Designing a minibinder against an oyster membrane-associated guanylate kinase

The surface covered by the starting binder is a largely hydrophobic helix and the strand that follows it, near the end of the target chain. The target is membrane-associated guanylate kinase, WW and PDZ domain-containing protein 1 from Crassostrea gigas, possibly just one domain of it. All structures and outcomes here are computed, and nothing has been measured.

Target sequence: MEFTITLQQLETGFGFRIIGGTEEGSQVSVGHIVPNGSADLDGRLRTGDEITHVDGQNVINSSHHHVVSLMRLAGQRGHVTLGVRRRVLGVVSVNLLRCVTVVKE

Starting binder: SGFRAELHIPAERLERFVRQAGGRERLMRELRPLLIRSFREEVGLSLRDAERLASSVERQARAILAAAAQ

Backbone model:
Amino acid sequence: MEFTITLQQLETGFGFRIIGGTEEGSQVSVGHIVPNGSADLDGRLRTGDEITHVDGQNVINSSHHHVVSLMRLAGQRGHVTLGVRRRVLGVVSVNLLRCVTVVKE
Amino acid sequence: SGFRAELHIPAERLERFVRQAGGRERLMRELRPLLIRSFREEVGLSLRDAERLASSVERQARAILAAAAQ
Repeated sequence: MEFTITLQQLETGFGFRIIGGTEEGSQVSVGHIVPNGSADLDGRLRTGDEITHVDGQNVINSSHHHVVSLMRLAGQRGHVTLGVRRRVLGVVSVNLLRCVTVVKE
Repeated sequence: SGFRAELHIPAERLERFVRQAGGRERLMRELRPLLIRSFREEVGLSLRDAERLASSVERQARAILAAAAQ
């Protein structure tokens, strides 16, 4: 599943961390989403989503450092447009995780 | 003096997730790292405890699927 979103920059920036990249042998992906930050308020991003484009630039097989540089440039403009790829397994696993409760004994 | 994890899901919904994932073992393999990360980051458990709870969730999921097949 692929989709495109545009986020506006807030005081918390775009409100999510970038994880992965060629330094780790993985695709750059969405990590922690800051509560009440831009990504959270928009509501479309989820942890584990792969980032395929930043402001029209293809970042498949890109380094973490390169993608962070593109995000910094987007911050100077006040907004970012992301191409996003979501794996079906990631969606299923996240929904299943919500069915788990931790209890202290 | 410890923690346990409880999986609360209707068997029909869990079976649907298994089909969408392409099999029981594939679902469990993808779920395990997400469980561990959640237990460590959201609950604050040690790696050892997070792994123990993740294995428990996997066993609970298998038990639900086994009961549904009878």

The 70-residue binder has a short strand and three helices. Its strand pairs with the backbone of target C99 to E105, while its helices cover target L89, V92, S93, L96, L97, V100 and V102. Each trial makes substitutions in the binder and is compared with the current lead, initially this starting design.

Problem: What does E41R, a charge reversal in the second helix, do?

Solution: Predicted affinity is about the same, and the substitution is not kept. Neither glutamate nor arginine makes a lasting contact with the target.

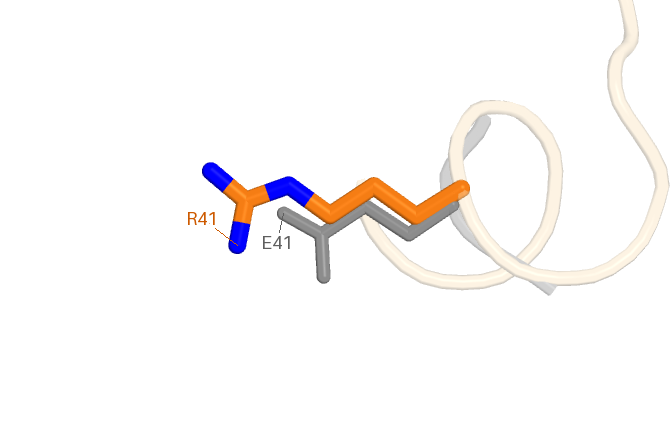
E41R, with no target residue near enough to draw; close-ups show old side chains in gray, new ones in orange and target residues in blue. Here and below, any dashes link polar atoms that lie close in one sampled model; the text counts only contacts that most of the models share.

Problem: What happens when F3H in the strand joins E30H, L31F and E41R in the second helix?

Solution: The modelled interface improves, and this becomes the current lead. Binder H3 still lies against target V102 and K104, H30 still meets target L89, and R41 remains unengaged. Position 31 trades target S93 and L96 for L96 and L97, a hydrophobic pair suited to phenylalanine. No single substitution can take the credit.

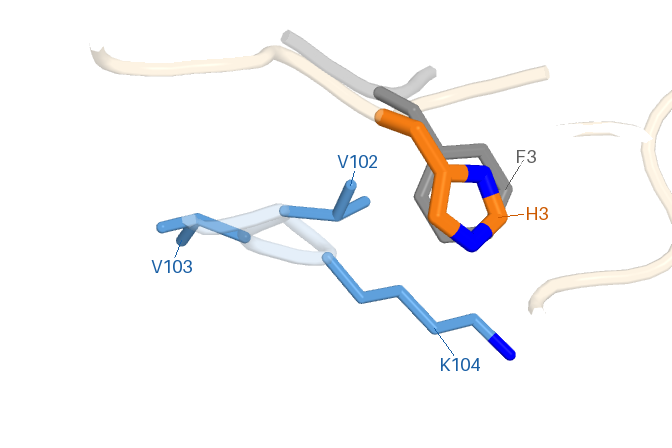
F3H beside target V102, V103 and K104.

Problem: What if H30E and F31L restore the original residues?

Solution: The pair is expected to reduce affinity and is dropped. Binder E30 keeps target L89, but L31 returns from target L97 to S93, and binder L35 loses target V100. At least one of the aromatic residues therefore seems useful.

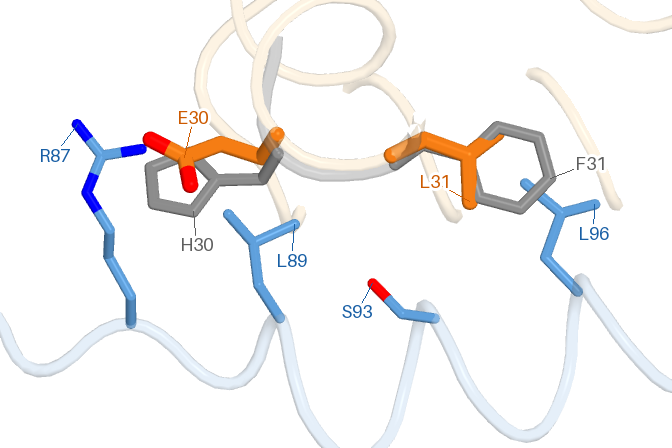
H30E and F31L with target R87, L89, S93 and L96.

Problem: How do R24E and R37S, both in the second helix, fare?

Solution: They are expected to enhance affinity greatly, and both enter the current lead. Neither arginine had a steady contact, nor does the binder's new E24. Binder S37, however, hydrogen bonds to the backbone of target G20 and rests against target E24. Binder L34 moves from target S93 to I19, while binder R40 and R41 form salt bridges with target E24. The helix now engages an additional patch.

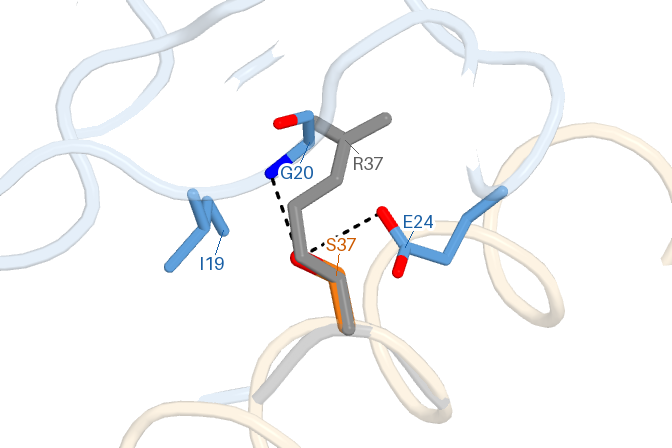
R37S with target I19, G20 and E24.

Problem: What comes of S38L, in the same helix?

Solution: The modelled interface deteriorates, so serine stays. Leucine keeps the contact with target L97 and adds I19, but binder L34 loses I19. The two leucines may compete for one spot.

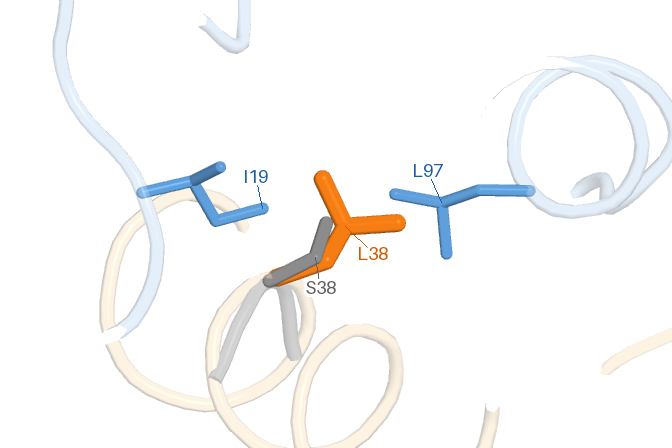
S38L with target I19 and L97.

Problem: What is the effect of the charge reversal R40E?

Solution: It is expected to reduce affinity sharply and is rejected. The salt bridge to target E24 disappears, and like charges probably repel. Binder S37 also loses its hydrogen bond to target G20, and L34 slips from target I19 to S93 and V94.

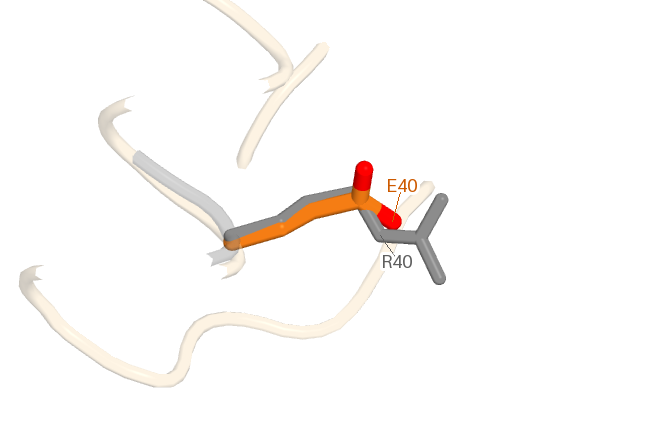
R40E, with no target residue close enough to draw.

Problem: How does R26Q, early in the second helix, compare?

Solution: Expected affinity is essentially unchanged, and the current lead stands. Glutamine lies against target L89 as arginine did, suggesting that this contact needs no charge.

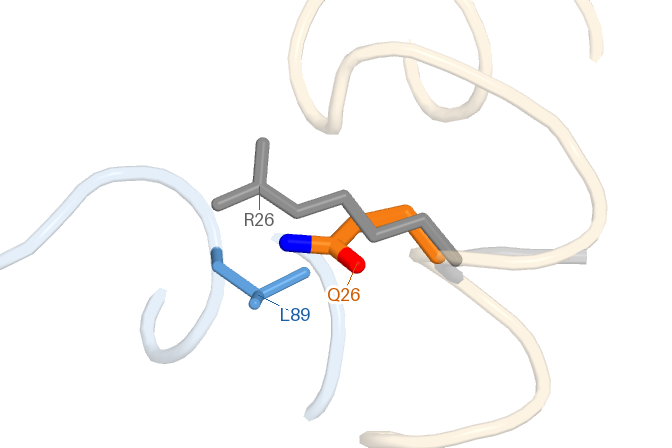
R26Q beside target L89.

Problem: What follows from S37M?

Solution: The modelled interface deteriorates badly, and serine is retained. Methionine touches target I19, G20, E24 and H64 but lacks the hydroxyl that bonded to G20. Binder R40 also loses its salt bridge to target E24. The wider contact apparently cannot replace these polar links.

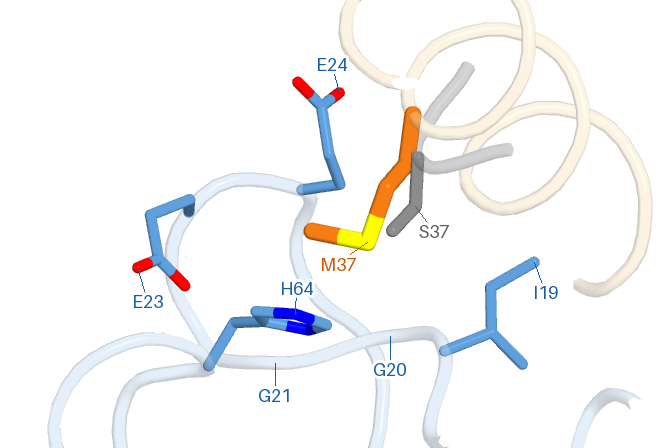
S37M among target I19, G20, E24 and H64.

Problem: What about Q20W in the first helix together with S37A?

Solution: The pair is expected to reduce affinity greatly and is discarded. Binder Q20 had touched target V92, and S37 had bonded to target G20. The variant cannot be placed reliably on the target, so its contacts offer no explanation, and either substitution could be responsible.

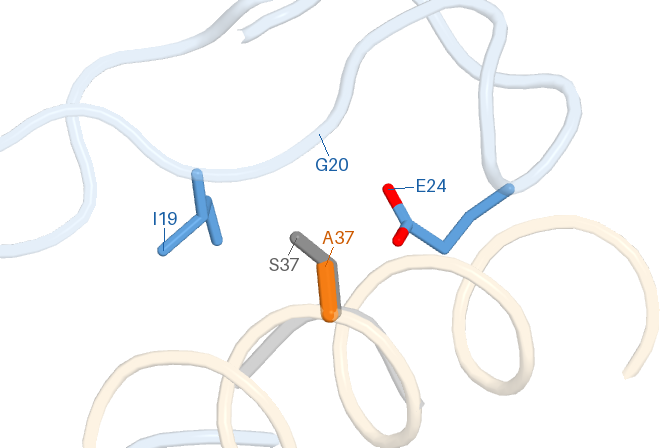
S37A, laid onto the earlier pose, with target I19, G20 and E24.

Problem: How does the binder respond to R13N in the first helix and L34E in the second?

Solution: Its modelled interface deteriorates severely, and neither is kept. Position 13 loses only a glancing contact with target C99. Position 34 leaves target I19 and merely grazes S93 and L97, and binder R40 loses its salt bridge. A charge in place of hydrophobic packing is a plausible cause, though not an isolated one.

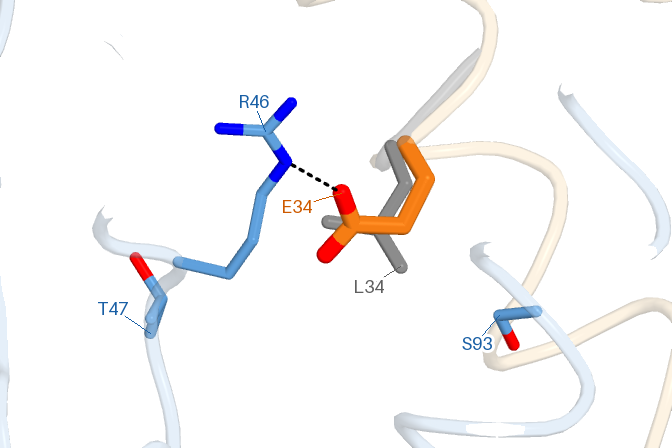
L34E with target R46, T47 and S93.

Problem: What does L35Y do midway along the second helix?

Solution: It is expected to reduce affinity and is set aside. Leucine met target L97 and V100, whereas tyrosine meets L96 and L97. Binder F31 loses target L97, so the ring may crowd its neighbour, despite new contacts from binder E42 to target R17 and H32.

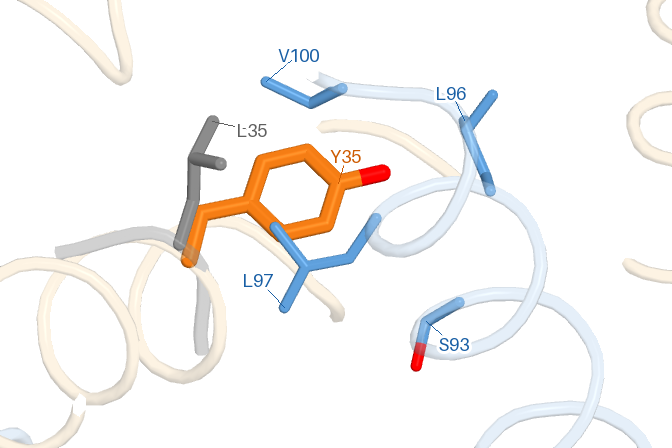
L35Y with target S93, L96, L97 and V100.

Problem: What results from S55D in the third helix?

Solution: The modelled interface improves, and D55 joins the current lead. Neither residue contacts the target steadily. Binder F31 gains target S93, but the contacts do not really explain the result.

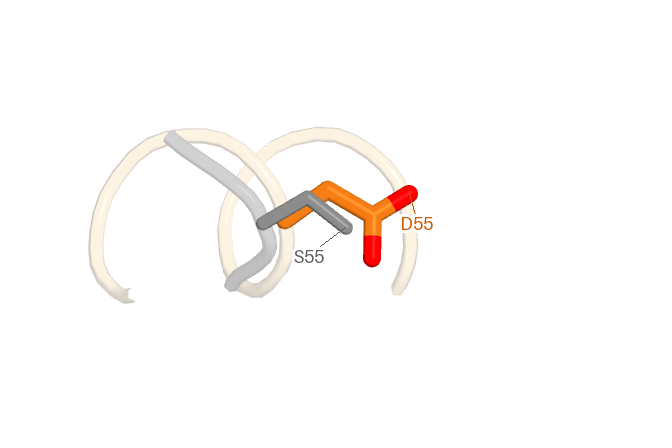
S55D, with no target residue within drawing range.

Problem: How do R4I in the strand and A21L, L27F and S37H in the helices fare together?

Solution: They are expected to reduce affinity sharply, and all are dropped. Binder I4 keeps its backbone pairing with target V103, L21 packs against target L89 and V92, and F27 retains target L96. Binder H37 hydrogen bonds to target G20 and E24, yet L34 loses target I19 and S26. Histidine may push the helix aside, but the blame cannot be assigned.

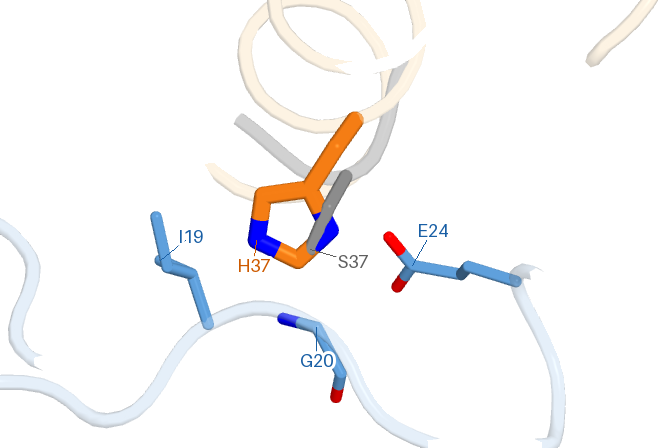
S37H with target I19, G20 and E24.

Problem: What happens with P33H and R41L in the second helix?

Solution: The modelled interface deteriorates greatly, so neither carries forward. Binder H33 bonds to the backbone of target E24, where proline had packed. Binder L41 still touches target H64 but loses arginine's hydrogen bond to it and the salt bridges to target E23 and E24. The lost charge is a likely cause, although removing proline may also reshape the helix.

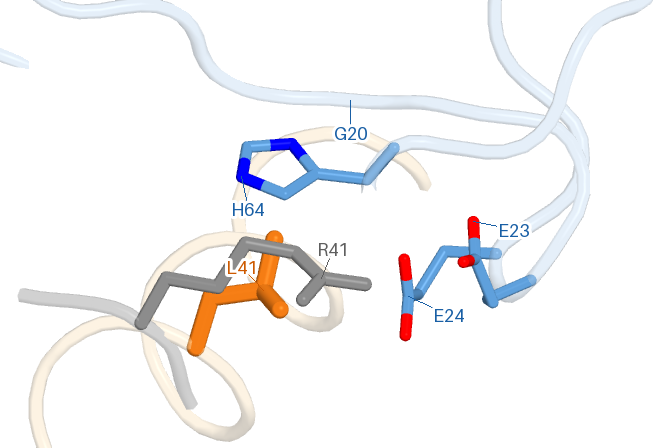
R41L with target G20, E23, E24 and H64.

Problem: What does exchanging aromatic rings through F39W do?

Solution: A large drop in affinity is predicted, and phenylalanine stays. It packed against target V100 and V102, while tryptophan reaches only V102. Binder S37 also loses its bond to target G20, suggesting that the larger ring displaces the helix.

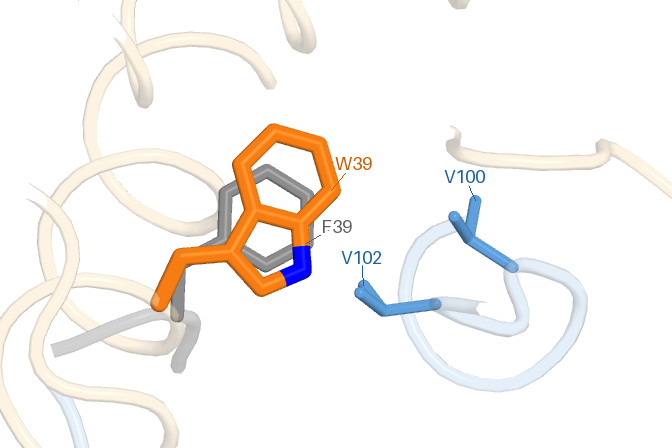
F39W beside target V100 and V102.

Problem: How does H30T, facing the target's helix, perform?

Solution: It is expected to reduce affinity and is not adopted. Threonine keeps target L89 and adds S93, but binder F31 loses target S93 and L34 loses target S26. Histidine may seat this stretch better.

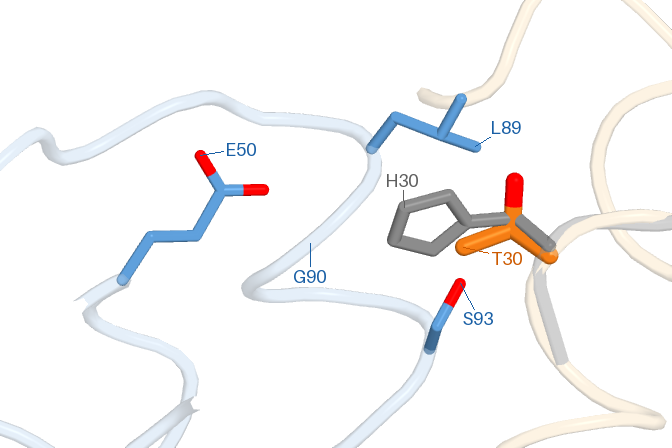
H30T with target E50, L89, G90 and S93.

Problem: What if S37R brings back the starting arginine?

Solution: The modelled interface deteriorates sharply, and serine remains. Arginine bonds to the backbone of target E24 instead of G20, while binder P33 loses target E24 and L34 loses target I19. Since the binder's own E24 is still present, this suggests that S37 supplied much of the earlier joint gain.

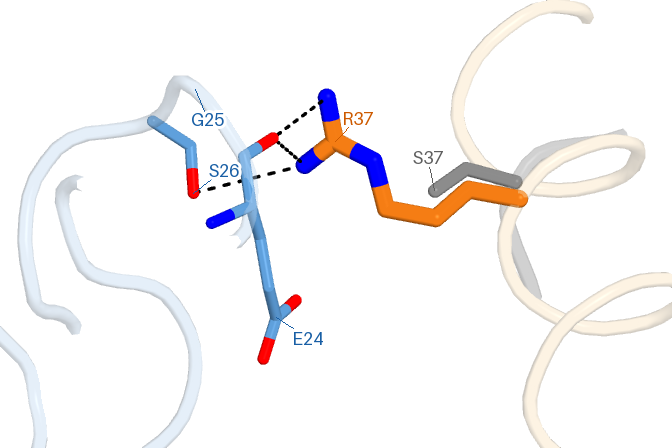
S37R with target E24, G25 and S26.

Problem: What is the effect of shortening a side chain with L35A?

Solution: It is expected to enhance affinity and enters the current lead. Alanine only brushes target L97, where leucine packed against L97 and V100. Elsewhere, binder E6, L7 and L27 gain target V103, L96 and V92 respectively, though L14 loses L96. Given the tyrosine result, less bulk may let the surrounding residues settle.

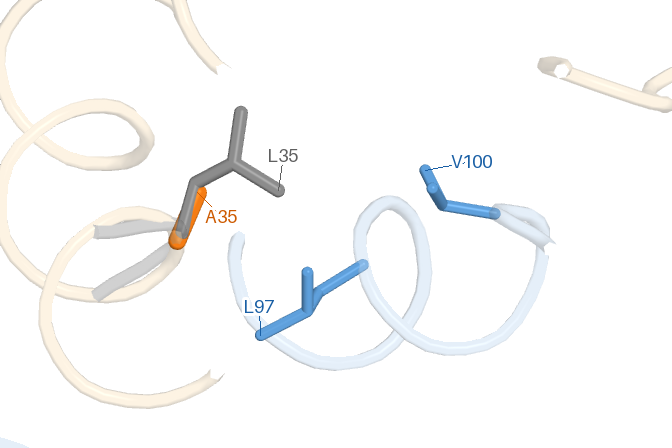
L35A with target L97 and V100.

Problem: What does R40H do opposite the target's acidic loop?

Solution: The modelled interface deteriorates, so arginine is kept. Histidine, shorter and mostly neutral, scarcely reaches target E24 and forms no salt bridge. Binder R41 loses its bridge to target E23, though it gains hydrogen bonds to target R17 and H64. As with glutamate, losing the positive charge appears costly.

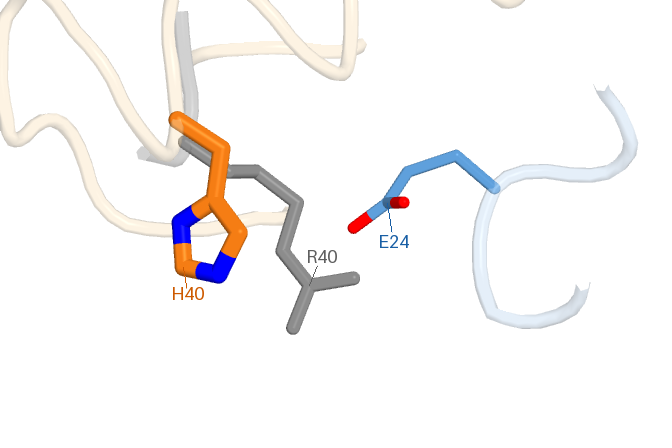
R40H beside target E24.

The best design carries F3H, R24E, E30H, L31F, L35A, R37S, E41R and S55D. Its interface is confidently modelled, and its predicted affinity is far above that of the start.

Final binder: SGHRAELHIPAERLERFVRQAGGEERLMRHFRPLAISSFRREVGLSLRDAERLADSVERQARAILAAAAQ

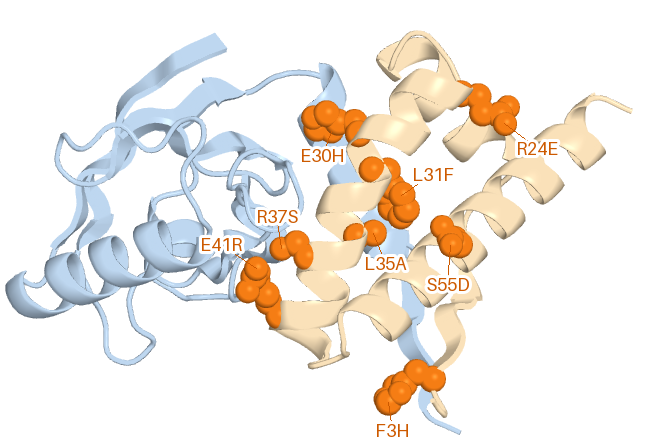
The final complex, with the target in pale blue, the binder in pale orange and the changed side chains as orange spheres.

For this target, the predictions favor a binder that keeps its strand paired with target C99 to E105 and covers the hydrophobic surface with well-fitted side chains: binder F17, L27 and F31 around target L96, H30 against target L89 and S93, and F39 over target V100 and V102. On the neighbouring patch, they favor hydrophobic L34 against target I19, small polar S37 bonding to target G20, and long, positive R40 and R41 facing target E23 and E24. Binder D55 is also favored, for unclear reasons.

The predictions disfavor extra bulk at binder positions 35, 37, 38 and 39, loss of positive charge at 40, and probably an acid at 34 or a hydrophobic residue at 41. A side chain that touches more of the target often fares worse here when its neighbours lose their own contacts.